Shaping a minibinder against protein ninG

A methionine in a loop of protein ninG is the most distinctive residue of the site considered here. Its flexible, nonpolar side chain lies near a tyrosine and a glutamate at the end of a helix, and near a histidine further along the chain. Phenylalanines close to the target's C terminus provide another hydrophobic surface. The structures are models, and every gain, loss or lack of change described is a computational estimate, not a measurement.

The target sequence is: MKKALSKKLDKLWSDKVKEYGMCEYCHKTKNLNAHHFYSRSIRSVRWDIDNGFCLCVGCHVFSSSFSAHKTPAEFVEWAVEKRGIRWYKTVKERKNTVVKLTDDDYEEIALKLKQTTFDF

The starting design, a helical minibinder of 69 residues, is: QFPPASQATPEEIARREEILRNHLQGPGVRKRYNRASPEEQREYLAQIKRLFMRDFGLSSAQADGVIGE

A model of the two together, with the target as the first chain:
């Protein structure tokens, strides 16, 4: 029942993160993925835009010199340096918050993710 | 990540301008722009301008110059 809603939200979240339009590390404009900073299994931040990075496939998964998957420590260092310590503390606090999501919460998240935004 | 334009060489500025140029030609940007109303198009370009001033250290004039191409 909630599996279909979660899949819908995953797509909306991914599309919203990718609206950045380029890799946040190398600025490539093609083959972009939405990466979860804290694991997608953590419901409090799974669909949180602040928990997302737009990365090309190389910087997401494949590059041994720099990627979220192959060089996770260097990725976290870069992410905190790029977005700042206040961003990091905010997302970390949200990640540690226990949540119980209702159907209304799923709809509210979906509406937020569908909003046209004109500021990043 | 990038220092202000006042602290950058002309070569550094040219690189940042090229990133903006490539961004404007990117498939995601083109798709969103082409589907938008004229008002939304103006707002979207303003969003991109603010992003490149904030994160790439371009001046307003430098960003406008690239966007106007």
């Amino acid at each position: 029942m909630k599996k279909a809603l979660s899949k819908k939200l995953d797509k909306l979240w991914s599309d919203k993160v990718k609206e950045y339009g380029m890799c946040e590390y190398c600025h490539k404009t093609k083959n972009l993925n939405a990466h979860h900073f804290y694991s997608r299994s953590i419901r409090s931040v799974r669909w949180d835009i602040d928990n997302g990075f737009c990365l090309c496939v190389g910087c997401h998964v494949f590059s041994s010199s720099f990627s979220a998957h192959k060089t996770p420590a260097e990725f976290v260092e870069w992410a905190v340096e790029k977005r700042g310590i206040r961003w990091y503390k905010t997302v970390k606090e949200r990640k540690n918050t226990v949540v119980k999501l209702t159907d209304d919460d799923y709809e509210e998240i979906a509406l937020k993710l569908k909003q046209t935004t004109f500021d990043f | 990540q990038f220092p202000p334009a006042s602290q950058a060489t002309p070569e550094e500025i040219a690189r940042r301008e090229e990133i903006l140029r490539n961004h404007l030609q990117g498939p995601g940007v083109r798709k969103r722009y082409n589907r938008a109303s004229p008002e939304e198009q103006r707002e979207y370009l303003a969003q991109i301008k603010r992003l490149f001033m904030r994160d790439f250290g371009l001046s307003s004039a430098q960003a406008d110059g690239v966007i106007g191409e």

In the starting model, the binder's H23, F52 and F56 gather around that methionine, M22 of the target. The binder's first helix reaches the target's H27 through I19, while its second lays P27 against the target's T29 and K30 and pairs R32 with the target's E19. From its third helix, L51 meets the target's Y20, Q47 meets F118, and R50 forms a salt bridge with D119. Each trial mutates the binder and is compared with the template, meaning the best design up to that point.

The first trial makes the mutation L51F in the third helix, where the leucine rests against the target's Y20. The variant ranks far lower than the template. No reliable arrangement of the complex emerges, so there are no new contacts to examine. A rigid ring may be hard to accommodate in the starting interface, although this is only an inference.

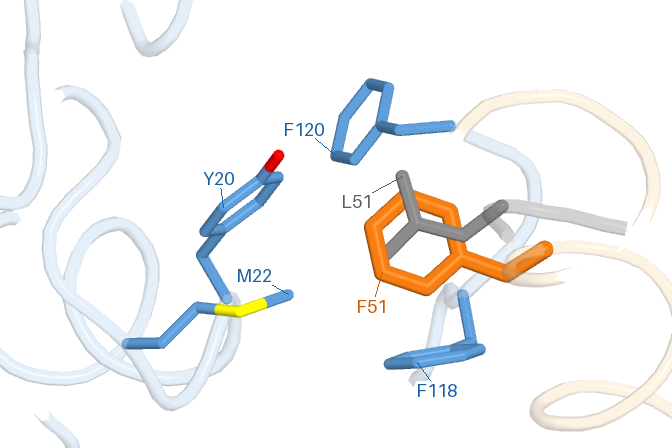
L51F is shown with the target's Y20, M22, F118 and F120, with the old side chain in gray, the new one in orange and target residues in blue. Dashes in these pictures mark polar contacts in a single prediction; the text follows the consensus of the predictions, so the two can differ.

Trial 2 introduces Y44V, earlier in the same helix, at a tyrosine that only grazes the target's F118. The mutation is predicted to be tolerated, with essentially no change in rank. The valine makes no lasting contact with the target, while the binder's R32 now lies against the target's E19. The tyrosine's marginal contact seems to contribute little, and the template stays as it is.

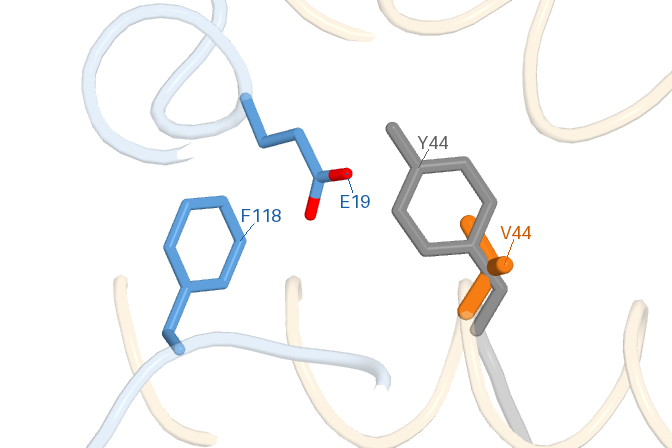
Y44V is shown with the target's E19 and F118.

In trial 3, N22L replaces a first-helix asparagine that just brushes the target's T29. This is expected to reduce affinity sharply. The model no longer places the binder with confidence, and so light a contact does not explain so large a loss. The polar amide may suit this edge of the interface, or the local structure of the binder, better than a hydrocarbon does.

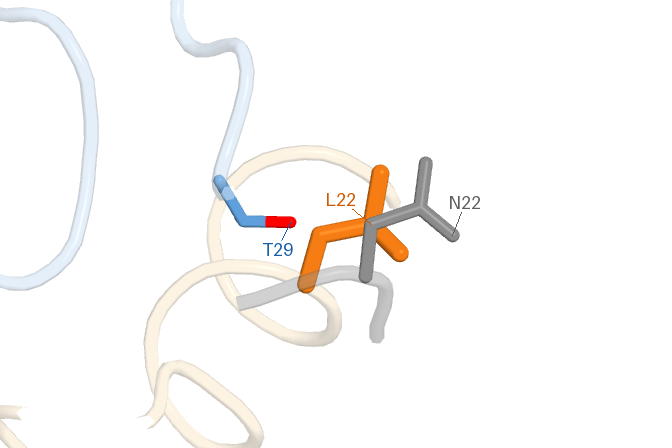
N22L is shown with the target's T29.

Trial 4 tests F56W, at a third-helix phenylalanine that sits against both M22 and H27 of the target. The prediction is that the mutation is severely damaging. The variant has no dependable binding geometry. Since tryptophan is also aromatic, the likely difficulty is size or shape: its fused rings may not fit a space that a phenyl ring already fills.

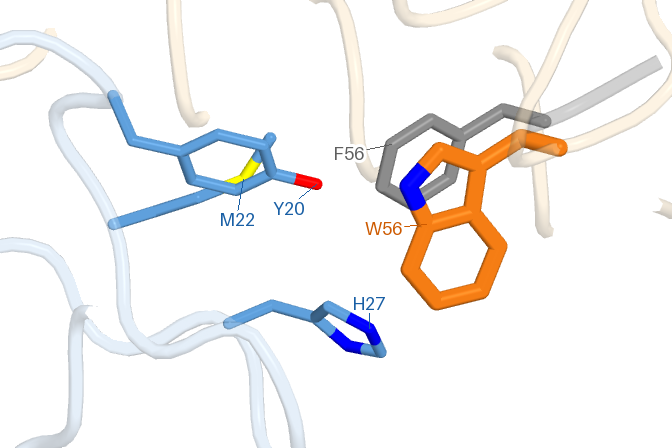
F56W is shown with the target's Y20, M22 and H27.

The mutation in trial 5 is A36S, in a binder loop where the alanine has no persistent contact with the target. The variant ranks higher and becomes the template. The serine makes no lasting contact either, so the interface does not account for the gain. A small polar side chain can hydrogen bond to nearby backbone, and it might steady the turn leading into the third helix.

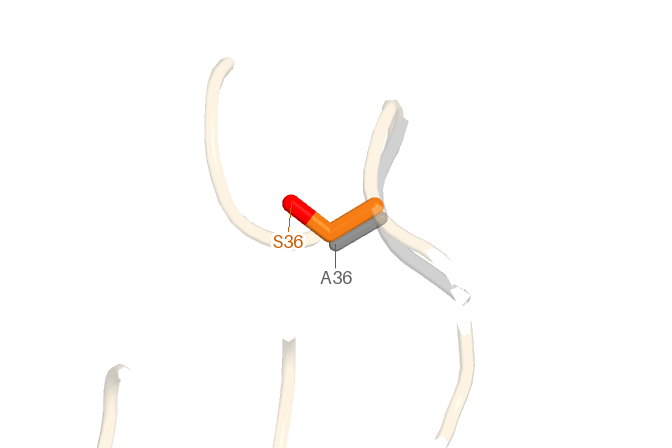
A36S is shown in close-up, with no target residue near enough to be drawn.

Trial 6 applies Q47K to the third helix. In the current template, the glutamine hydrogen bonds to the backbone of the target's T117 and lies along F118, D119 and F120. A large reduction in affinity is expected. The complex cannot be modelled with confidence, even though a lysine might in principle pair with the target's D119. One plausible reading is that a charged amine is poorly accommodated among the phenylalanines of this segment.

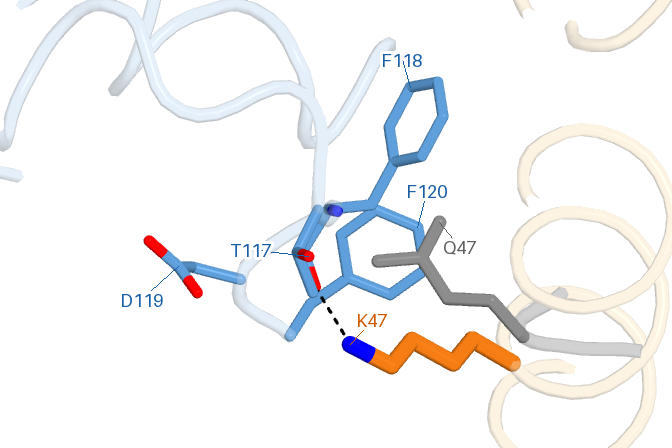
Q47K is shown with the target's T117, F118, D119 and F120.

One helical turn earlier, trial 7 makes E43L at a glutamate that leans on the target's F118. The design ranks much lower, and its placement on the target becomes uncertain. The contacts offer no clear explanation, as leucine would ordinarily suit an aromatic neighbour. The glutamate's charge may matter to the binder itself, which carries several basic residues nearby in sequence.

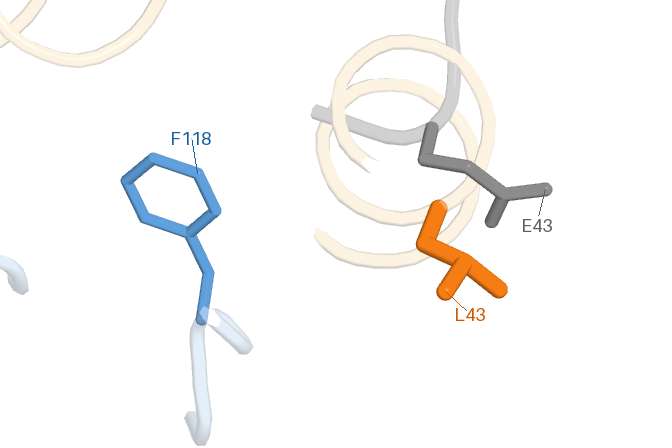
E43L is shown with the target's F118.

Trial 8 turns to the first helix with H23I, where the histidine lies over the target's G21 and M22. This mutation is predicted to be highly damaging. No trustworthy model of the bound state results. Glycine has no side chain and leaves its backbone open to close approach, and a thick, β-branched isoleucine probably covers such a surface less well than a flat ring.

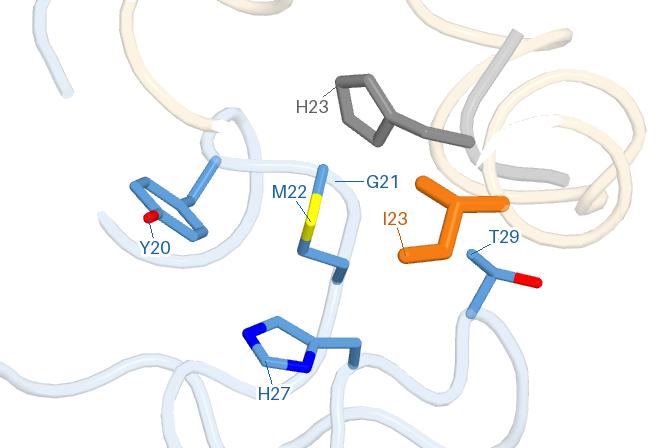
H23I is shown with the target's Y20, G21, M22, H27 and T29.

Trial 9 replaces the same histidine, with the same contacts to the target's G21 and M22, through H23Y. Affinity is expected to be greatly enhanced, and the mutation joins A36S in the template. The tyrosine keeps those contacts, extends to the target's Y20 and hydrogen bonds to its backbone. Taken with the isoleucine result, this suggests that the position favors a planar side chain, and that a larger, less polar ring covers the loop better than histidine.

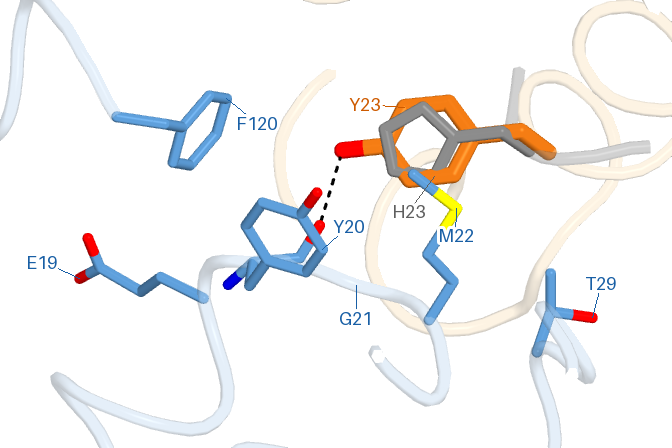
H23Y is shown with the target's E19, Y20, G21, M22, T29 and F120.

Trial 10 repeats L51F on this template, in which the leucine touches the target's F120 as well as Y20. This time the mutation is predicted to be tolerated, with no real advantage, and it is not carried forward. The phenylalanine retains both partners and adds the target's M22, while the binder's Q47 loses touch with F120. The contrast with the first trial shows that a mutation's outcome depends on its background. An interface strengthened by A36S+H23Y may be able to absorb a change that the starting design cannot.

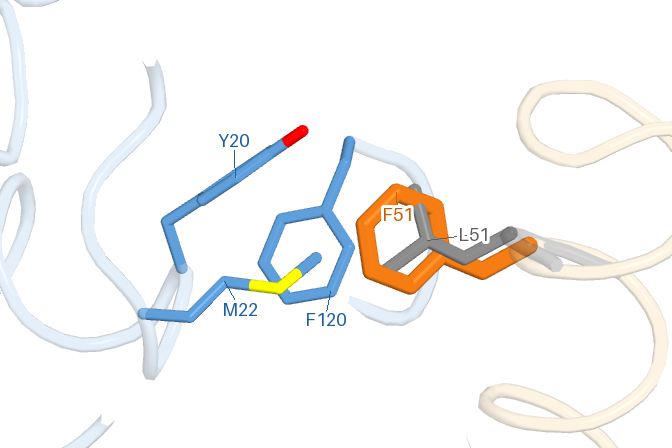
L51F is shown with the target's Y20, M22 and F120.

In trial 11, E39A shortens a glutamate near the start of the third helix that has no regular partner on the target. The rank is about the same, so the template stands. The alanine also stays clear of the target, but nearby contacts shift. The binder's E40 and E43 come against the target's F118, and Q47 gains contact with D119 while losing its hydrogen bond to the T117 backbone. These changes appear either to cancel or to matter little.

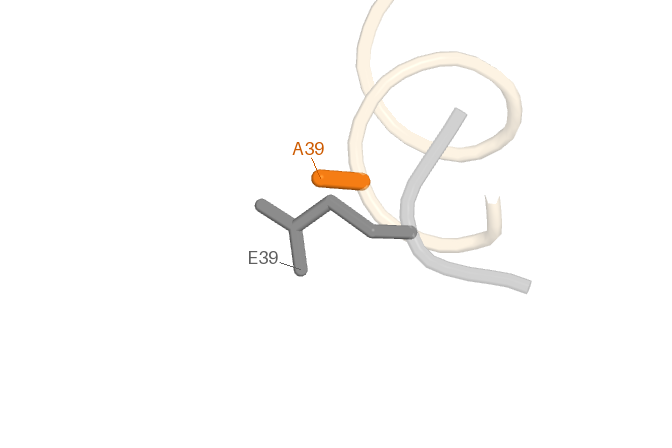
E39A is shown in close-up, with no target residue within drawing range.

Trial 12 introduces G28V in the second helix, where the glycine makes no sustained contact with the target. The mutation is predicted to be advantageous and is added to the template. The valine rests on the target's E19 and G21, beside the stretch covered by the binder's Y23. A compact nonpolar side chain probably fills space that glycine leaves empty, and replacing glycine may also make the helix less flexible.

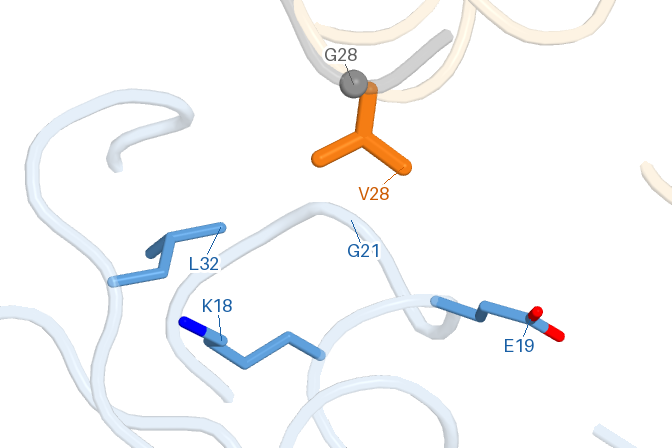
G28V is shown with the target's K18, E19, G21 and L32.

Trial 13 examines L51M, with the leucine again touching the target's Y20 and F120. Affinity is expected to stay much the same, and the leucine is retained. Methionine reaches the same aromatic residues, as might be anticipated for a flexible hydrophobic side chain of similar volume. The salt bridge between the binder's R32 and the target's E19 disappears without an evident penalty, which suggests that this pairing is not essential.

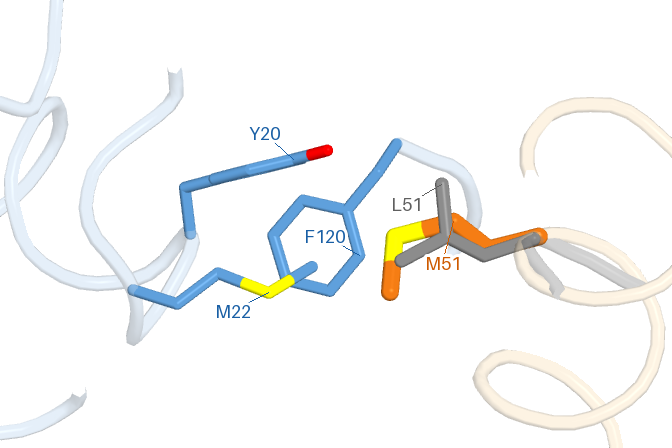
L51M is shown with the target's Y20, M22 and F120.

The neighbouring position is the subject of trial 14, in which F52N replaces a phenylalanine pressed against the target's M22. The variant falls far below the template in rank. The asparagine makes no stable contact with the target, and a new hydrogen bond from the binder's D55 to the target's Y20 does not compensate. Methionine associates well with aromatic rings, so the loss probably reflects the removal of its hydrophobic cover. The binder's own core may suffer too.

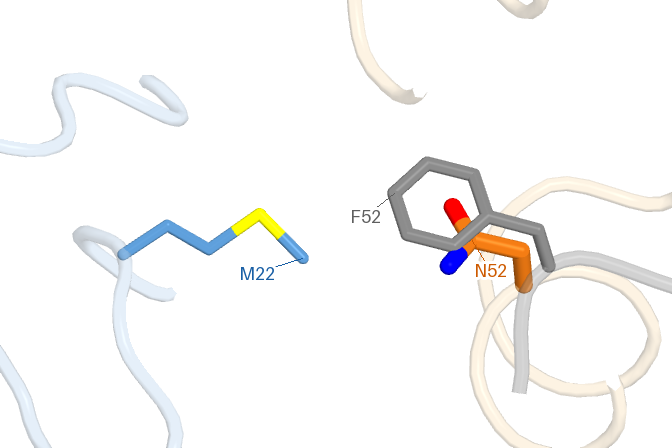
F52N is shown with the target's M22.

Trial 15 makes Y23F, removing the hydroxyl from the tyrosine that covers the target's Y20, G21 and M22 and hydrogen bonds to the Y20 backbone. The change is predicted to be neutral, and tyrosine remains in the template. Phenylalanine keeps G21 and M22 but exchanges both interactions with Y20 for contact with the target's F120. The binder's Y44 and I48 also meet F120, while Q47 leaves the target's F118. The six-membered ring therefore seems more important than the hydrogen bond, although the new contacts could be masking the bond's loss.

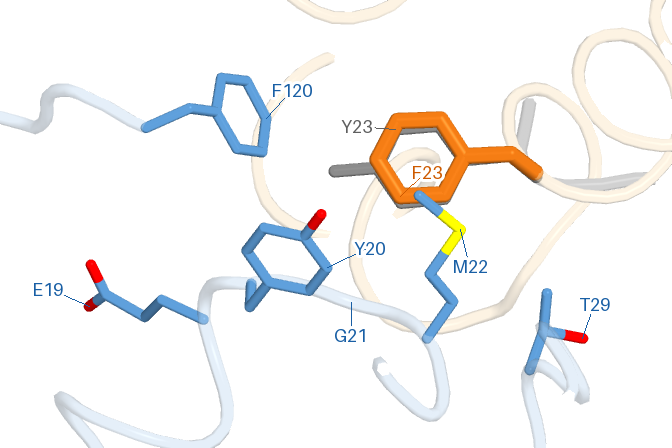
Y23F is shown with the target's E19, Y20, G21, M22, T29 and F120.

In trial 16 the mutation is Q47W, at a glutamine that in this template touches the target's F118. The variant ranks level with the template and is not adopted. Tryptophan spans the target's F118 and F120. Elsewhere, the binder's R50 hydrogen bonds to the F120 backbone, R54 lies against F120, and D55 hydrogen bonds to the target's Y20. A richer set of contacts thus brings no predicted gain. The result suggests that charge, more than bulk, is the difficulty with lysine here, though the two mutations are tested on different templates.

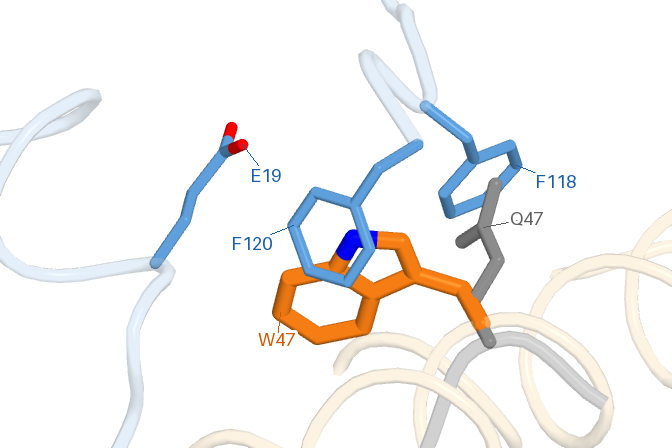
Q47W is shown with the target's E19, F118 and F120.

Trial 17 tests L51N, at the leucine that bridges the target's Y20 and F120. The mutation is expected to reduce affinity substantially. Asparagine keeps the contact with F120 but loses Y20, and new contacts from the binder's Y23 and F52 to F120 do not make up the difference. Because methionine and phenylalanine both reach Y20 and are tolerated on improved templates, the likely requirement is a nonpolar side chain of sufficient length.

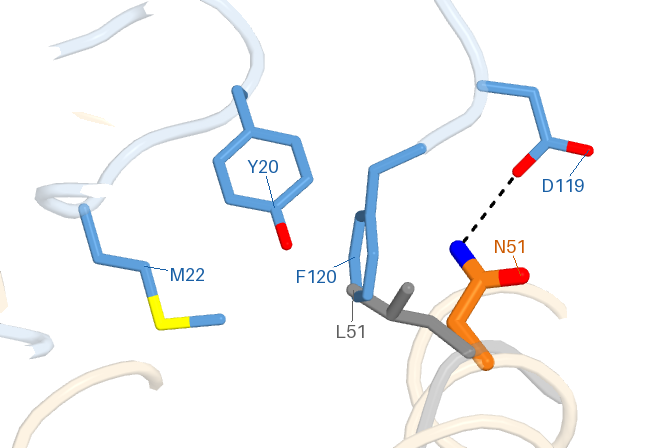
L51N is shown with the target's Y20, M22, D119 and F120.

The best design overall is the template established in trial 12, carrying H23Y+G28V+A36S. It ranks far higher than the starting design and its interface is modelled with confidence, although whether it really binds is unknown.

Its sequence is: QFPPASQATPEEIARREEILRNYLQGPVVRKRYNRSSPEEQREYLAQIKRLFMRDFGLSSAQADGVIGE

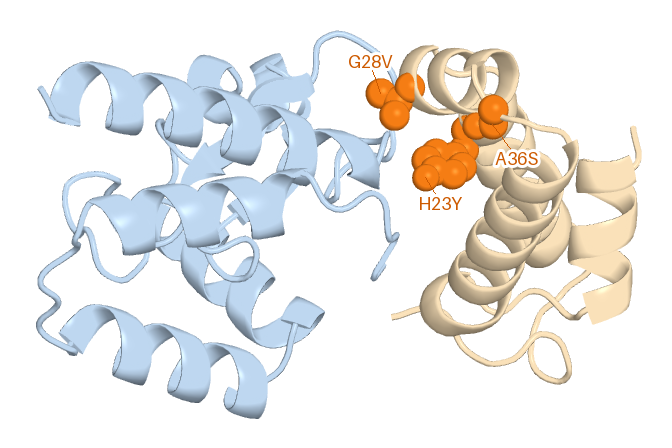
The whole final complex is shown with the target in pale blue, the binder in pale orange and the side chains that differ from the start as orange spheres.

The predictions favor a binder that covers the target's stretch from E19 to M22 with closely fitted, largely nonpolar side chains. They favor tyrosine or phenylalanine at binder position 23 over the target's G21 and M22, and valine over glycine at position 28. Phenylalanines at binder positions 52 and 56 enclose the target's M22, with the latter also reaching H27. Binder position 51 calls for a hydrophobic residue against the target's Y20 and F120: leucine or methionine serves, as does phenylalanine in the improved background. Serine is preferred to alanine at binder position 36, for reasons the contacts do not reveal.

Around this centre, the binder's F2 and I19 meet the target's H27, P27 meets T29 and K30, R32 engages E19, T116 and F118, and R54 bonds to the F120 backbone, but none of these binder positions is tested by mutation. The binder's Y44 and Q47 rest on the target's F118 and appear to allow some variation. On the templates tried, the predictions argue against isoleucine at binder position 23, asparagine at 51 or 52, tryptophan at 56, lysine at 47, and leucine in place of the polar residues at 22 and 43. Overall, they favor a close fit around the target's methionine and tyrosine over the simple addition of bulk or hydrogen bonds.